# Variants of a minibinder against CysA

The binder covered a surface of CysA where loops bearing aromatic and aliphatic side chains lay beside helices, with several arginines among the hydrophobic groups. CysA, here from Pseudomonadota, is the ATP-binding protein of a sulfate and thiosulfate importer.

Target sequence: MSKIELESVTKRYGSVVAANAISAVFEESSLTCLLGPSGCGKTTLLRIIAGLETPDAGRVLFDGEDVTHLSVGRRDIGMVFQYPVVYRGLTIYENLELPLMQGGGGKLSAQERRERIDQLLSILNLTSKANRVVDGLDNESRQKTAVGRAVVRRPKVVIFDEPVTNVAVDAKIEIQRGIKQLSQEIGQTILYVTHDQTEAMTLADKIILLQSGNIVESANPVDVYNNPESAFGGYFLGSPGMNFIDAAVKRMEHDASARVECSVLSEPLWIRAGDSDSWIDDGAVRVGIRPEEIRIVEPATPGAIQGQVKAAALTGGGRWFLDCVTAAGDEFKMLSSADYDLSEPDKENWFLFDKSVVRLYSETGHRVGFETLHQE

Starting minibinder, 72 residues: MTKEEKEKAEKELYNKIEAVKYSDVDKFTDEEFDEATRQIEEAIKKVESKWWKRLARAVLEDIRERFDARNQ

Structure prediction before any mutation:
Amino acid sequence: MSKIELESVTKRYGSVVAANAISAVFEESSLTCLLGPSGCGKTTLLRIIAGLETPDAGRVLFDGEDVTHLSVGRRDIGMVFQYPVVYRGLTIYENLELPLMQGGGGKLSAQERRERIDQLLSILNLTSKANRVVDGLDNESRQKTAVGRAVVRRPKVVIFDEPVTNVAVDAKIEIQRGIKQLSQEIGQTILYVTHDQTEAMTLADKIILLQSGNIVESANPVDVYNNPESAFGGYFLGSPGMNFIDAAVKRMEHDASARVECSVLSEPLWIRAGDSDSWIDDGAVRVGIRPEEIRIVEPATPGAIQGQVKAAALTGGGRWFLDCVTAAGDEFKMLSSADYDLSEPDKENWFLFDKSVVRLYSETGHRVGFETLHQE
Amino acid sequence: MTKEEKEKAEKELYNKIEAVKYSDVDKFTDEEFDEATRQIEEAIKKVESKWWKRLARAVLEDIRERFDARNQ
């Protein structure tokens, strides 16, 4: 298994910068998700790591060794695509055995090959089907077989390129469980490329989020979700994403404090600079808050603000996603409590925004570091 | 054939069919497809194993189906 590093990798296609001096680390024996929308550069980076594309500048390192100009066949990688790459006419077992018989796993005895294959069959929940020919199997079983084929040699890295995009929802969950177990039990280094933030949140030890050829997030799933470094990260992670509400910052002249005024806060939020050397300037910012961090409350609740629910959509969990507006006209989305009552259209509601989890984003979409001051 | 010569021929065939399995065959030109097919057919001739020949022919059938379907 290998640690993979990108050092200032740049790739251009005419005027389009697919990778803009990208530096990243894919840790040994971990699952790193490369996430982003179509056209963000994730496919280009995947191809550069695999050796299917040469970068215009920068380097690719496997365990500190520069492999930038090695062909794909020389990098010792496994690949899993959207469709199953399996050999028709072979059983599941024979599909897994074939790479080992061709010397790809080194000098394994027949017993050692059998043990390795049996372990993979167990992880992928294929043991009972092992002697069935793949031609007659469903797409889930064939895709699991393709995963097994890619991993059986225990390559330096296995690259998954949107491996469950064409798989039914229930089968998707089972395949993802198997992939996670490969990282956890075998210690396989995995690069998982997807546009689906739910897959990344489910699987990743680390998420790398790309936008327009740039890394905008690089952290574990919890940190990326709770405190994204970018407004784009807040928007992209979550369904629906983070709310961004216009606000104003006013610095105090005689100390290191500032106040943030926002229509969703009944009283200003008082802040000071965090550990940063620079302060926020006077002017426009946006308050970031997630739908689940807002509550409908009683009118007398301290900190509550007035507004209305404009629309509701039932979630799969028996709650409602609510489209809301403040009395000041700012729109936001929230997740209802289980007992929310839709029987009175146009009724006034009172909303409480949780000040303890509020984030601030600059006009350029970068997170502003601060500490909350308690004025009482 | 010696054991080593058999293994070399089988490895060569394996490498050829693997390369095609991971290719965008539906985007090949007619010339690229014919060349890929020819290389696999040549590799098949060097192999004695009926099992390997059958496997390789199944791959040839599969890629022809994909190639023929590219404009359908």

All structures and changes in binding were computed by a predictive model, and none was measured. Each variant was built on the running best, initially the starting design.

## Lys11 to Asp

Benchmarked against the running best, the Lys11 to Asp variant ranked lower for predicted binding. Lys11, in the binder's first helix, had only grazed the target's Gln102, and with aspartate the binder could not be placed reliably. The mutation shortened the side chain and reversed its charge, but so faint a contact did not explain the loss.

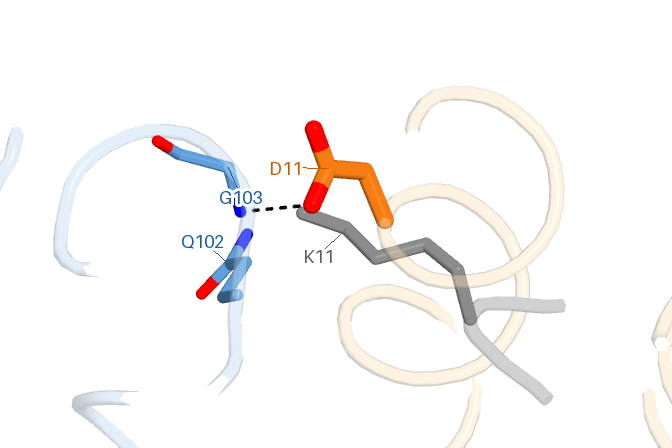
Lys11 to Asp beside the target's Gln102 and Gly103, with the old side chain in gray, the new one in orange and target residues in blue. In every panel, a dashed line is a polar contact in that particular model; the description keeps to bonds found in a majority of the models.

## Glu18 to Gln and Arg66 to His

The variant combining Glu18 to Gln and Arg66 to His was predicted to be less able to bind. In helix 1, Glu18 had lain against the target's Tyr87, hydrogen bonded to it and formed a salt bridge with the target's Arg149. Arg66, in helix 3, had no consistent partner. Neutralizing the salt bridge was a plausible cause, although the mutations came together and the new complex was too uncertain to interpret.

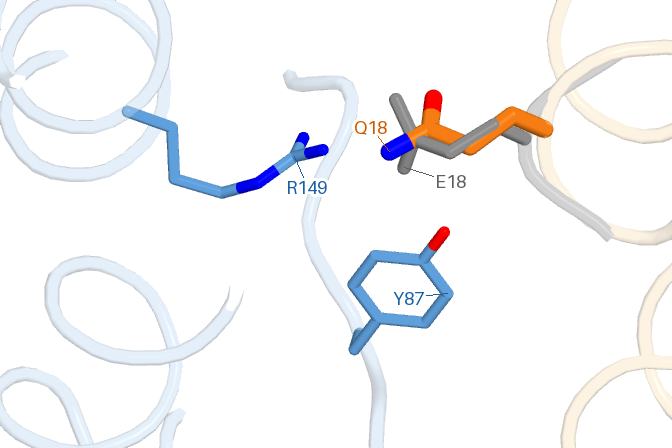
Glu18 to Gln, overlaid on the earlier pose, with the target's Tyr87 and Arg149.

## Tyr14 to Glu, Glu18 to Asp and Trp52 to Phe

Tyr14 to Glu, Glu18 to Asp and Trp52 to Phe were evaluated together, giving a looser predicted binder than the running best. Tyr14 in helix 1 and Trp52 in helix 3 had both rested on the target's Leu98 and Gln102. No dependable arrangement emerged for the variant. Reduced aromatic cover over that patch, or a shorter reach toward the target's Tyr87 and Arg149, could have contributed.

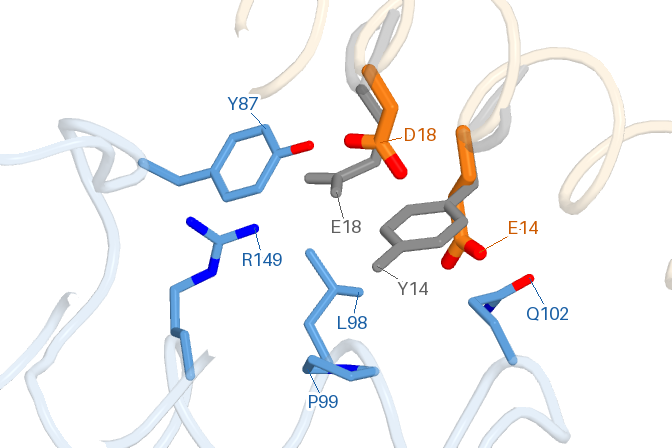
Tyr14 to Glu and Glu18 to Asp, overlaid on the earlier pose, with the target's Tyr87, Leu98, Pro99, Gln102 and Arg149.

## Glu18 to Asp and Tyr22 to Asn

With Glu18 to Asp and Tyr22 to Asn, the binder was expected to bind less tightly. Tyr22, in helix 1, had leaned on the target's Phe81 and Val85, hydrophobic groups that a small amide would cover less fully. The variant's position on the target was uncertain, and neither mutation could be singled out.

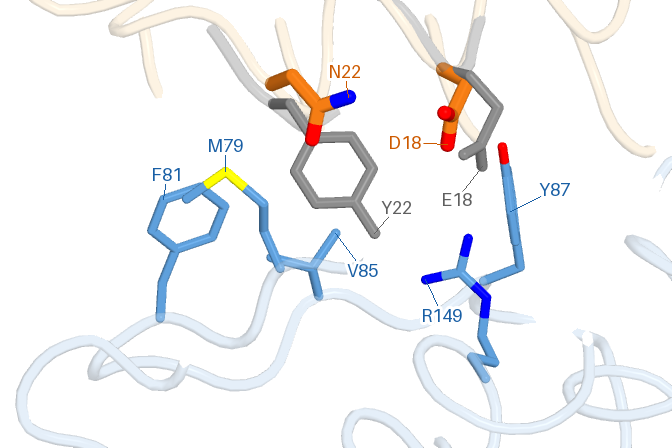
Tyr22 to Asn and Glu18 to Asp, overlaid on the earlier pose, with the target's Met79, Phe81, Val85, Tyr87 and Arg149.

## Ala58 to Asn

Set against the running best, the Ala58 to Asn variant ranked far higher for predicted binding. Ala58, in helix 3, had scarcely reached the target's Arg88, whereas asparagine hydrogen bonded to that residue's backbone. The binder's Asp62 also came to rest against Arg88. The amide probably helped seat the helix on this loop by offering a polar partner that a methyl group could not. The mutation was carried forward.

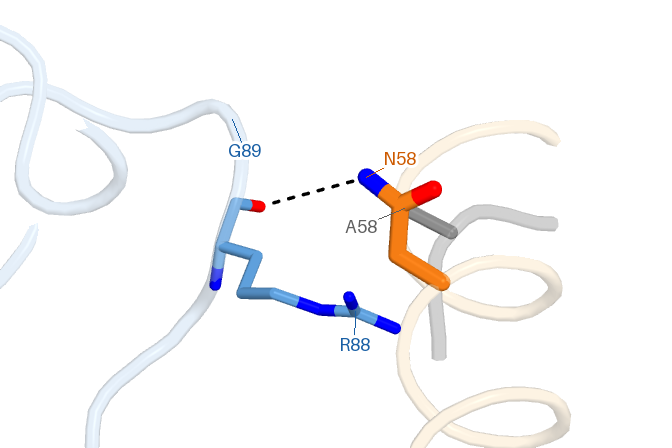
Ala58 to Asn beside the target's Arg88 and Gly89.

## Trp52 to His

Trp52 to His was predicted to leave the binder far less able to bind the target. The indole had covered the target's Leu98 and Gln102, and the histidine variant had no trustworthy placement. A smaller, more polar ring was probably a poor substitute for that broad hydrophobic face, consistent with the earlier loss in the variant containing Phe52.

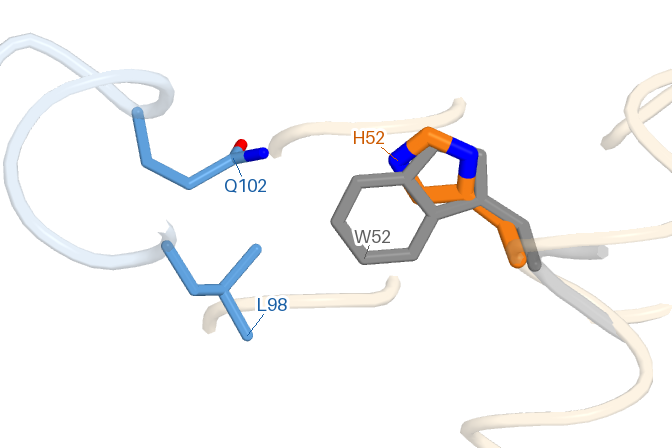
Trp52 to His beside the target's Leu98 and Gln102.

## Lys21 to Leu and Glu61 to Tyr

Lys21 to Leu and Glu61 to Tyr together gave a tighter predicted binder than the running best. In helix 1, leucine kept the lysine's packing against the target's Val85 and Tyr87 but gave up a hydrogen bond to the Val86 backbone. In helix 3, Tyr61 only brushed the target's Arg88, with which Glu61 had formed a salt bridge. The binder's Glu18 and Tyr22 also stopped packing against the target's Tyr87 and Phe81, respectively.

These lost contacts did not explain the gain. An uncharged leucine may have suited its hydrophobic surroundings better, but its effect was not isolated. Both mutations were kept.

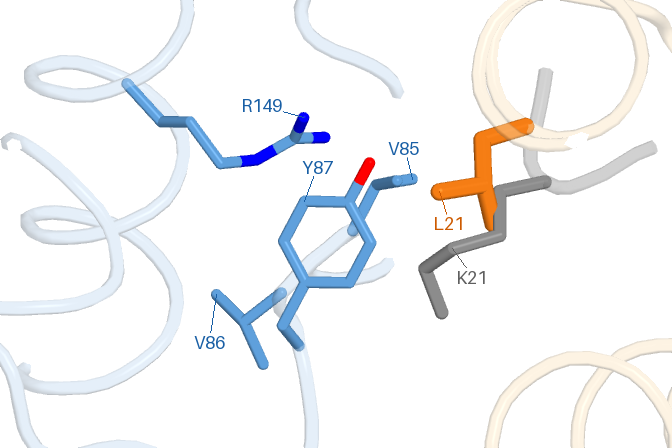
Lys21 to Leu among the target's Val85, Val86, Tyr87 and Arg149.

## Tyr22 to Asn, Trp51 to Lys and Asn58 to Leu

With Tyr22 to Asn, Trp51 to Lys and Asn58 to Leu, the binder was expected to bind much less tightly. Tyr22 had by then settled on the target's Met79, whereas Asn22 only skimmed Val85. Position 51, in helix 3, left the target's Leu90 for a salt bridge with Glu97, bringing the lysine near the target's similarly charged Arg113. Leu58 lay against Leu90 instead of Arg88.

The whole binder shifted, and helix 1 picked up contacts with the target's Pro99 and Met101. However, the binder's Trp52 lost Gln102, and its Leu55 lost Tyr87 and Leu90. The new contacts apparently could not replace the original packing of helix 3.

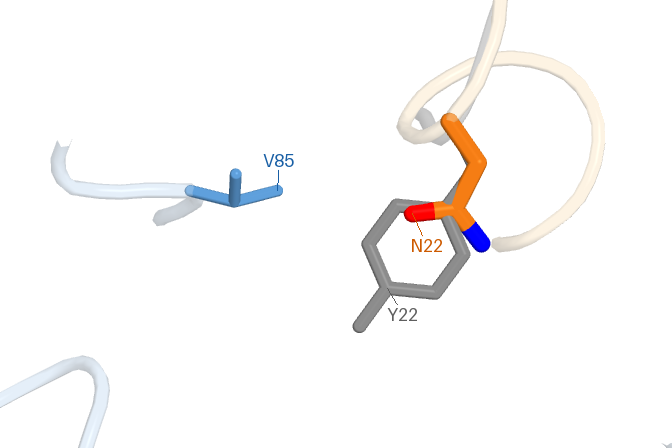
Tyr22 to Asn near the target's Val85, with the old binder overlaid on the new pose.

## Glu18 to Asp and Trp51 to Phe

Compared with the running best, the variant with Glu18 to Asp and Trp51 to Phe ranked far lower for predicted binding. Asp18 retained the hydrogen bond to the target's Tyr87 and the salt bridge with Arg149, and Phe51 still met the target's Leu90. Both side chains were smaller and may have fitted less closely, but the contacts themselves did not account for the drop.

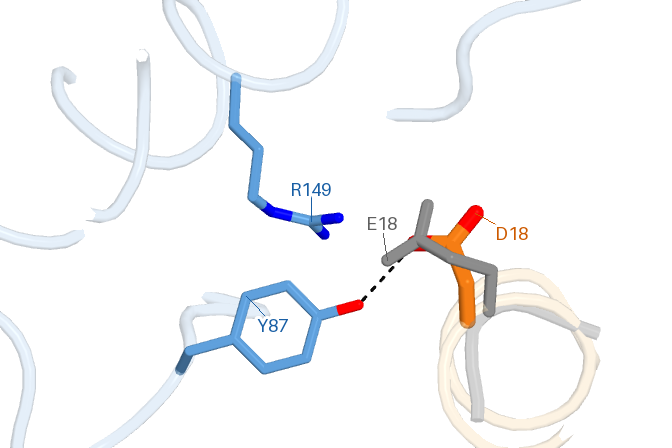
Glu18 to Asp beside the target's Tyr87 and Arg149.

## Glu18 to Leu and Leu21 to Phe

Glu18 to Leu with Leu21 to Phe was predicted to leave the binder much less able to bind. Leu18 could offer neither the hydrogen bond to the target's Tyr87 nor a charge for Arg149. Phe21 may also have been too bulky where leucine had fitted against the target's Val85 and Tyr87. Without a reliable model of the complex, both explanations remained tentative.

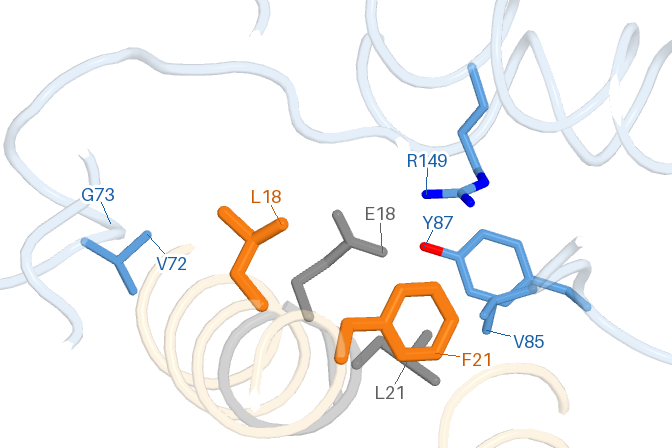
Leu21 to Phe and Glu18 to Leu with the target's Val72, Gly73, Val85, Tyr87 and Arg149.

## Leu55 to Glu and Asn58 to Tyr

Leu55 to Glu and Asn58 to Tyr were evaluated as a pair, yielding a far looser predicted binder than the running best. In helix 3, Leu55 had nestled against the target's Tyr87 and Leu90, and Asn58 against the target's Arg88. The variant could not be positioned with confidence. Burying a carboxylate among hydrophobic groups could have been responsible, as could crowding the loop with a large ring.

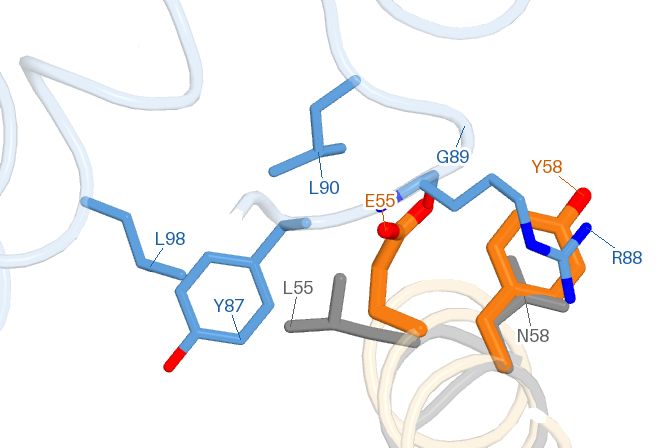
Asn58 to Tyr and Leu55 to Glu, overlaid on the earlier pose, with the target's Tyr87, Arg88, Gly89, Leu90 and Leu98.

## Glu18 to Asp

With Glu18 to Asp alone, the binder was expected to bind less tightly. The hydrogen bond to the target's Tyr87 and the salt bridge with Arg149 both survived, so the shorter side chain may have made them with poorer geometry. The loss was smaller than when Trp51 to Phe accompanied it, suggesting that shrinking Trp51 had carried its own cost.

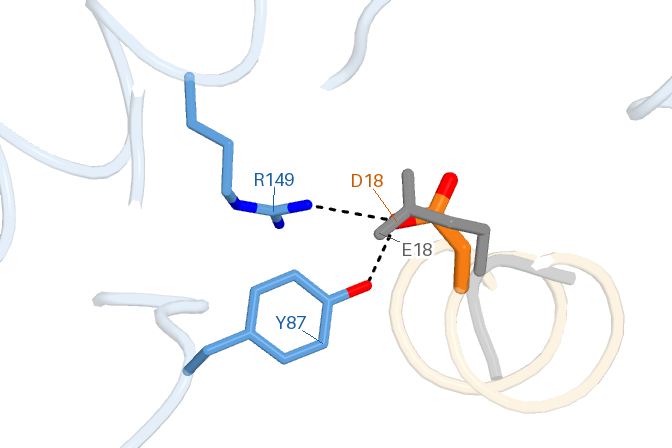
Glu18 to Asp with the target's Tyr87 and Arg149.

## Lys11 to Asp and Glu18 to Asp

Benchmarked against the running best, the variant with Lys11 to Asp and Glu18 to Asp ranked lower for predicted binding. Lys11 had by this stage hydrogen bonded to the target's backbone at Gln102, and Asp11 did so at Gly103 instead. Asp18 kept the glutamate's partners, while the binder's Tyr14 gained contact with the target's Tyr87. These adjustments apparently did not offset the shorter acid at position 18.

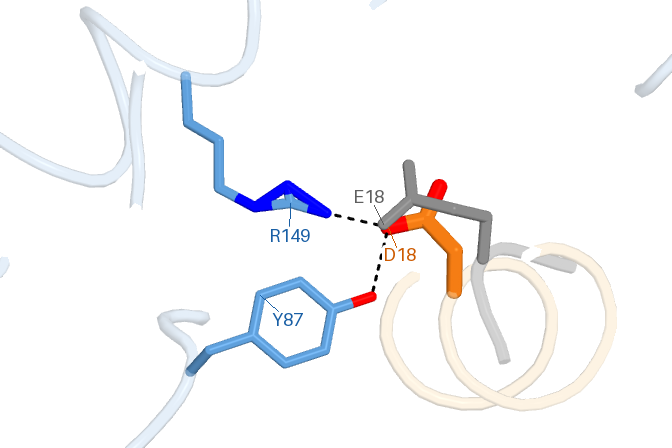
Glu18 to Asp next to the target's Tyr87 and Arg149.

## Ile17 to Ser, Tyr22 to Gln and Lys27 to Tyr

The variant combining Ile17 to Ser, Tyr22 to Gln and Lys27 to Tyr was predicted to be better able to bind. In helix 1, Ser17 gave up most of the isoleucine's contact with the target's Tyr87. Gln22 exchanged the tyrosine's contact with the target's Met79 for packing against Val72 and a hydrogen bond to the Ile77 backbone. In a binder loop, Lys27 had sat near the target's positively charged Arg47, and Tyr27 now lay against that arginine.

The binder's Glu18 also regained its packing against Tyr87, and its Asp24 hydrogen bonded to the target's Tyr83. Relief of charge repulsion and the new hydrogen bonds may all have helped, though no single mutation could be credited. All three were carried forward.

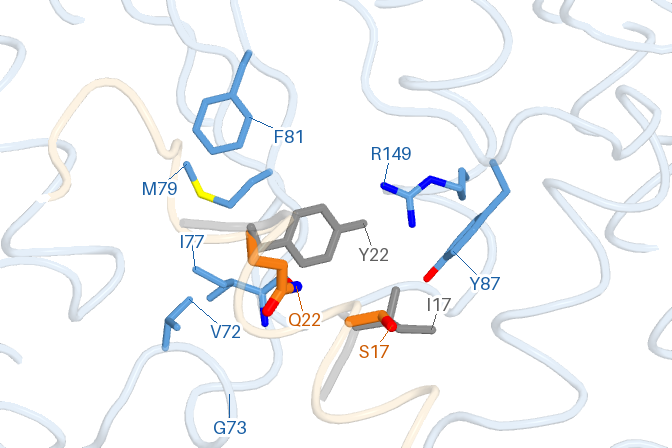
Tyr22 to Gln and Ile17 to Ser with the target's Val72, Gly73, Ile77, Met79, Phe81, Tyr87 and Arg149.

## Arg66 to Leu

Arg66 to Leu produced a looser predicted binder than the running best. Either side chain at this helix 3 position rested against the target's Tyr83, so the contacts left the difference unexplained. Arginine's length, or the attraction of its charge to an aromatic ring, may have mattered.

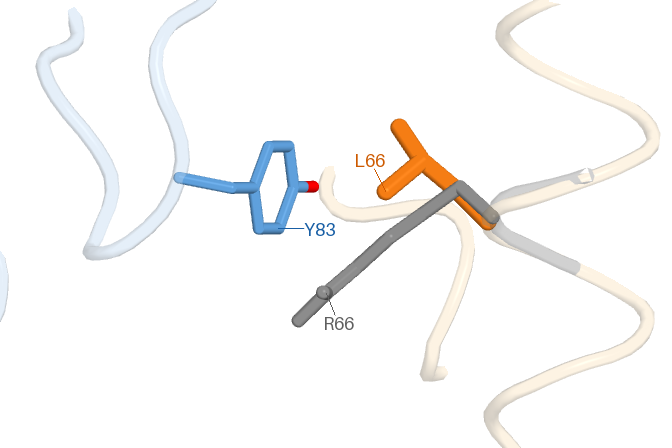
Arg66 to Leu beside the target's Tyr83.

## Tyr61 to Phe

With Tyr61 to Phe, the binder was expected to bind about as tightly. Both rings made only glancing contact with the target's Arg88, which suggested that the hydroxyl contributed little. The running best kept its tyrosine.

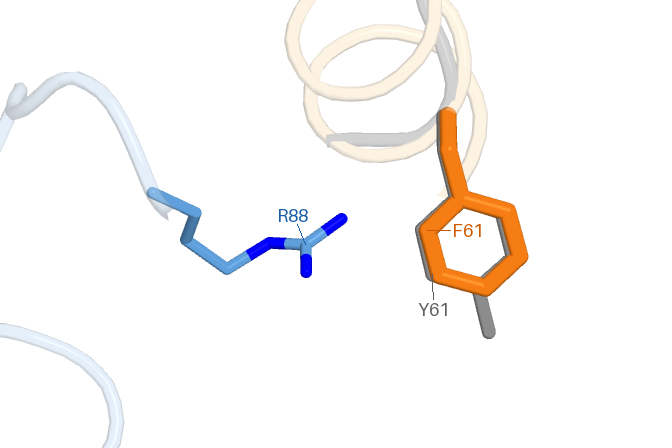
Tyr61 to Phe beside the target's Arg88.

## The best design overall

The best design carried Ile17 to Ser, Lys21 to Leu, Tyr22 to Gln, Lys27 to Tyr, Ala58 to Asn and Glu61 to Tyr. It ranked far above the start for predicted binding, and its interface was modelled with confidence.

Final sequence: MTKEEKEKAEKELYNKSEAVLQSDVDYFTDEEFDEATRQIEEAIKKVESKWWKRLARNVLYDIRERFDARNQ

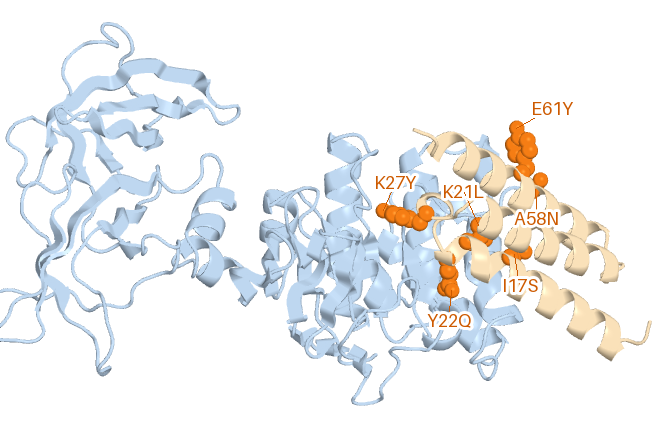
The whole final complex, with the target in pale blue, the binder in pale orange and the side chains that differ from the start as orange spheres.

## What CysA wanted from a binder

The predictions favored hydrophobic packing around the target's Tyr87, supplied by the binder's Leu21, Leu55 and Val59. Large aromatics extended that cover, with Trp51 on the target's Leu90, and Tyr14 and Trp52 on its Leu98 and Gln102. Binder position 18 did best as glutamate, apparently needing both length and charge to engage Tyr87 and Arg149.

Amides able to reach the target's backbone were also favored, clearly for Asn58 and, within a combined change, for Gln22. That same change placed a neutral ring at binder position 27 beside the target's Arg47. Arginine was preferred to leucine at position 66, while position 61 accepted tyrosine or phenylalanine.

The predictions argued against shortening Glu18, shrinking either tryptophan or placing aspartate at position 11. On the weaker evidence of combined mutations, they also discouraged neutralizing Glu18 or introducing a charge at binder positions 14, 51 or 55.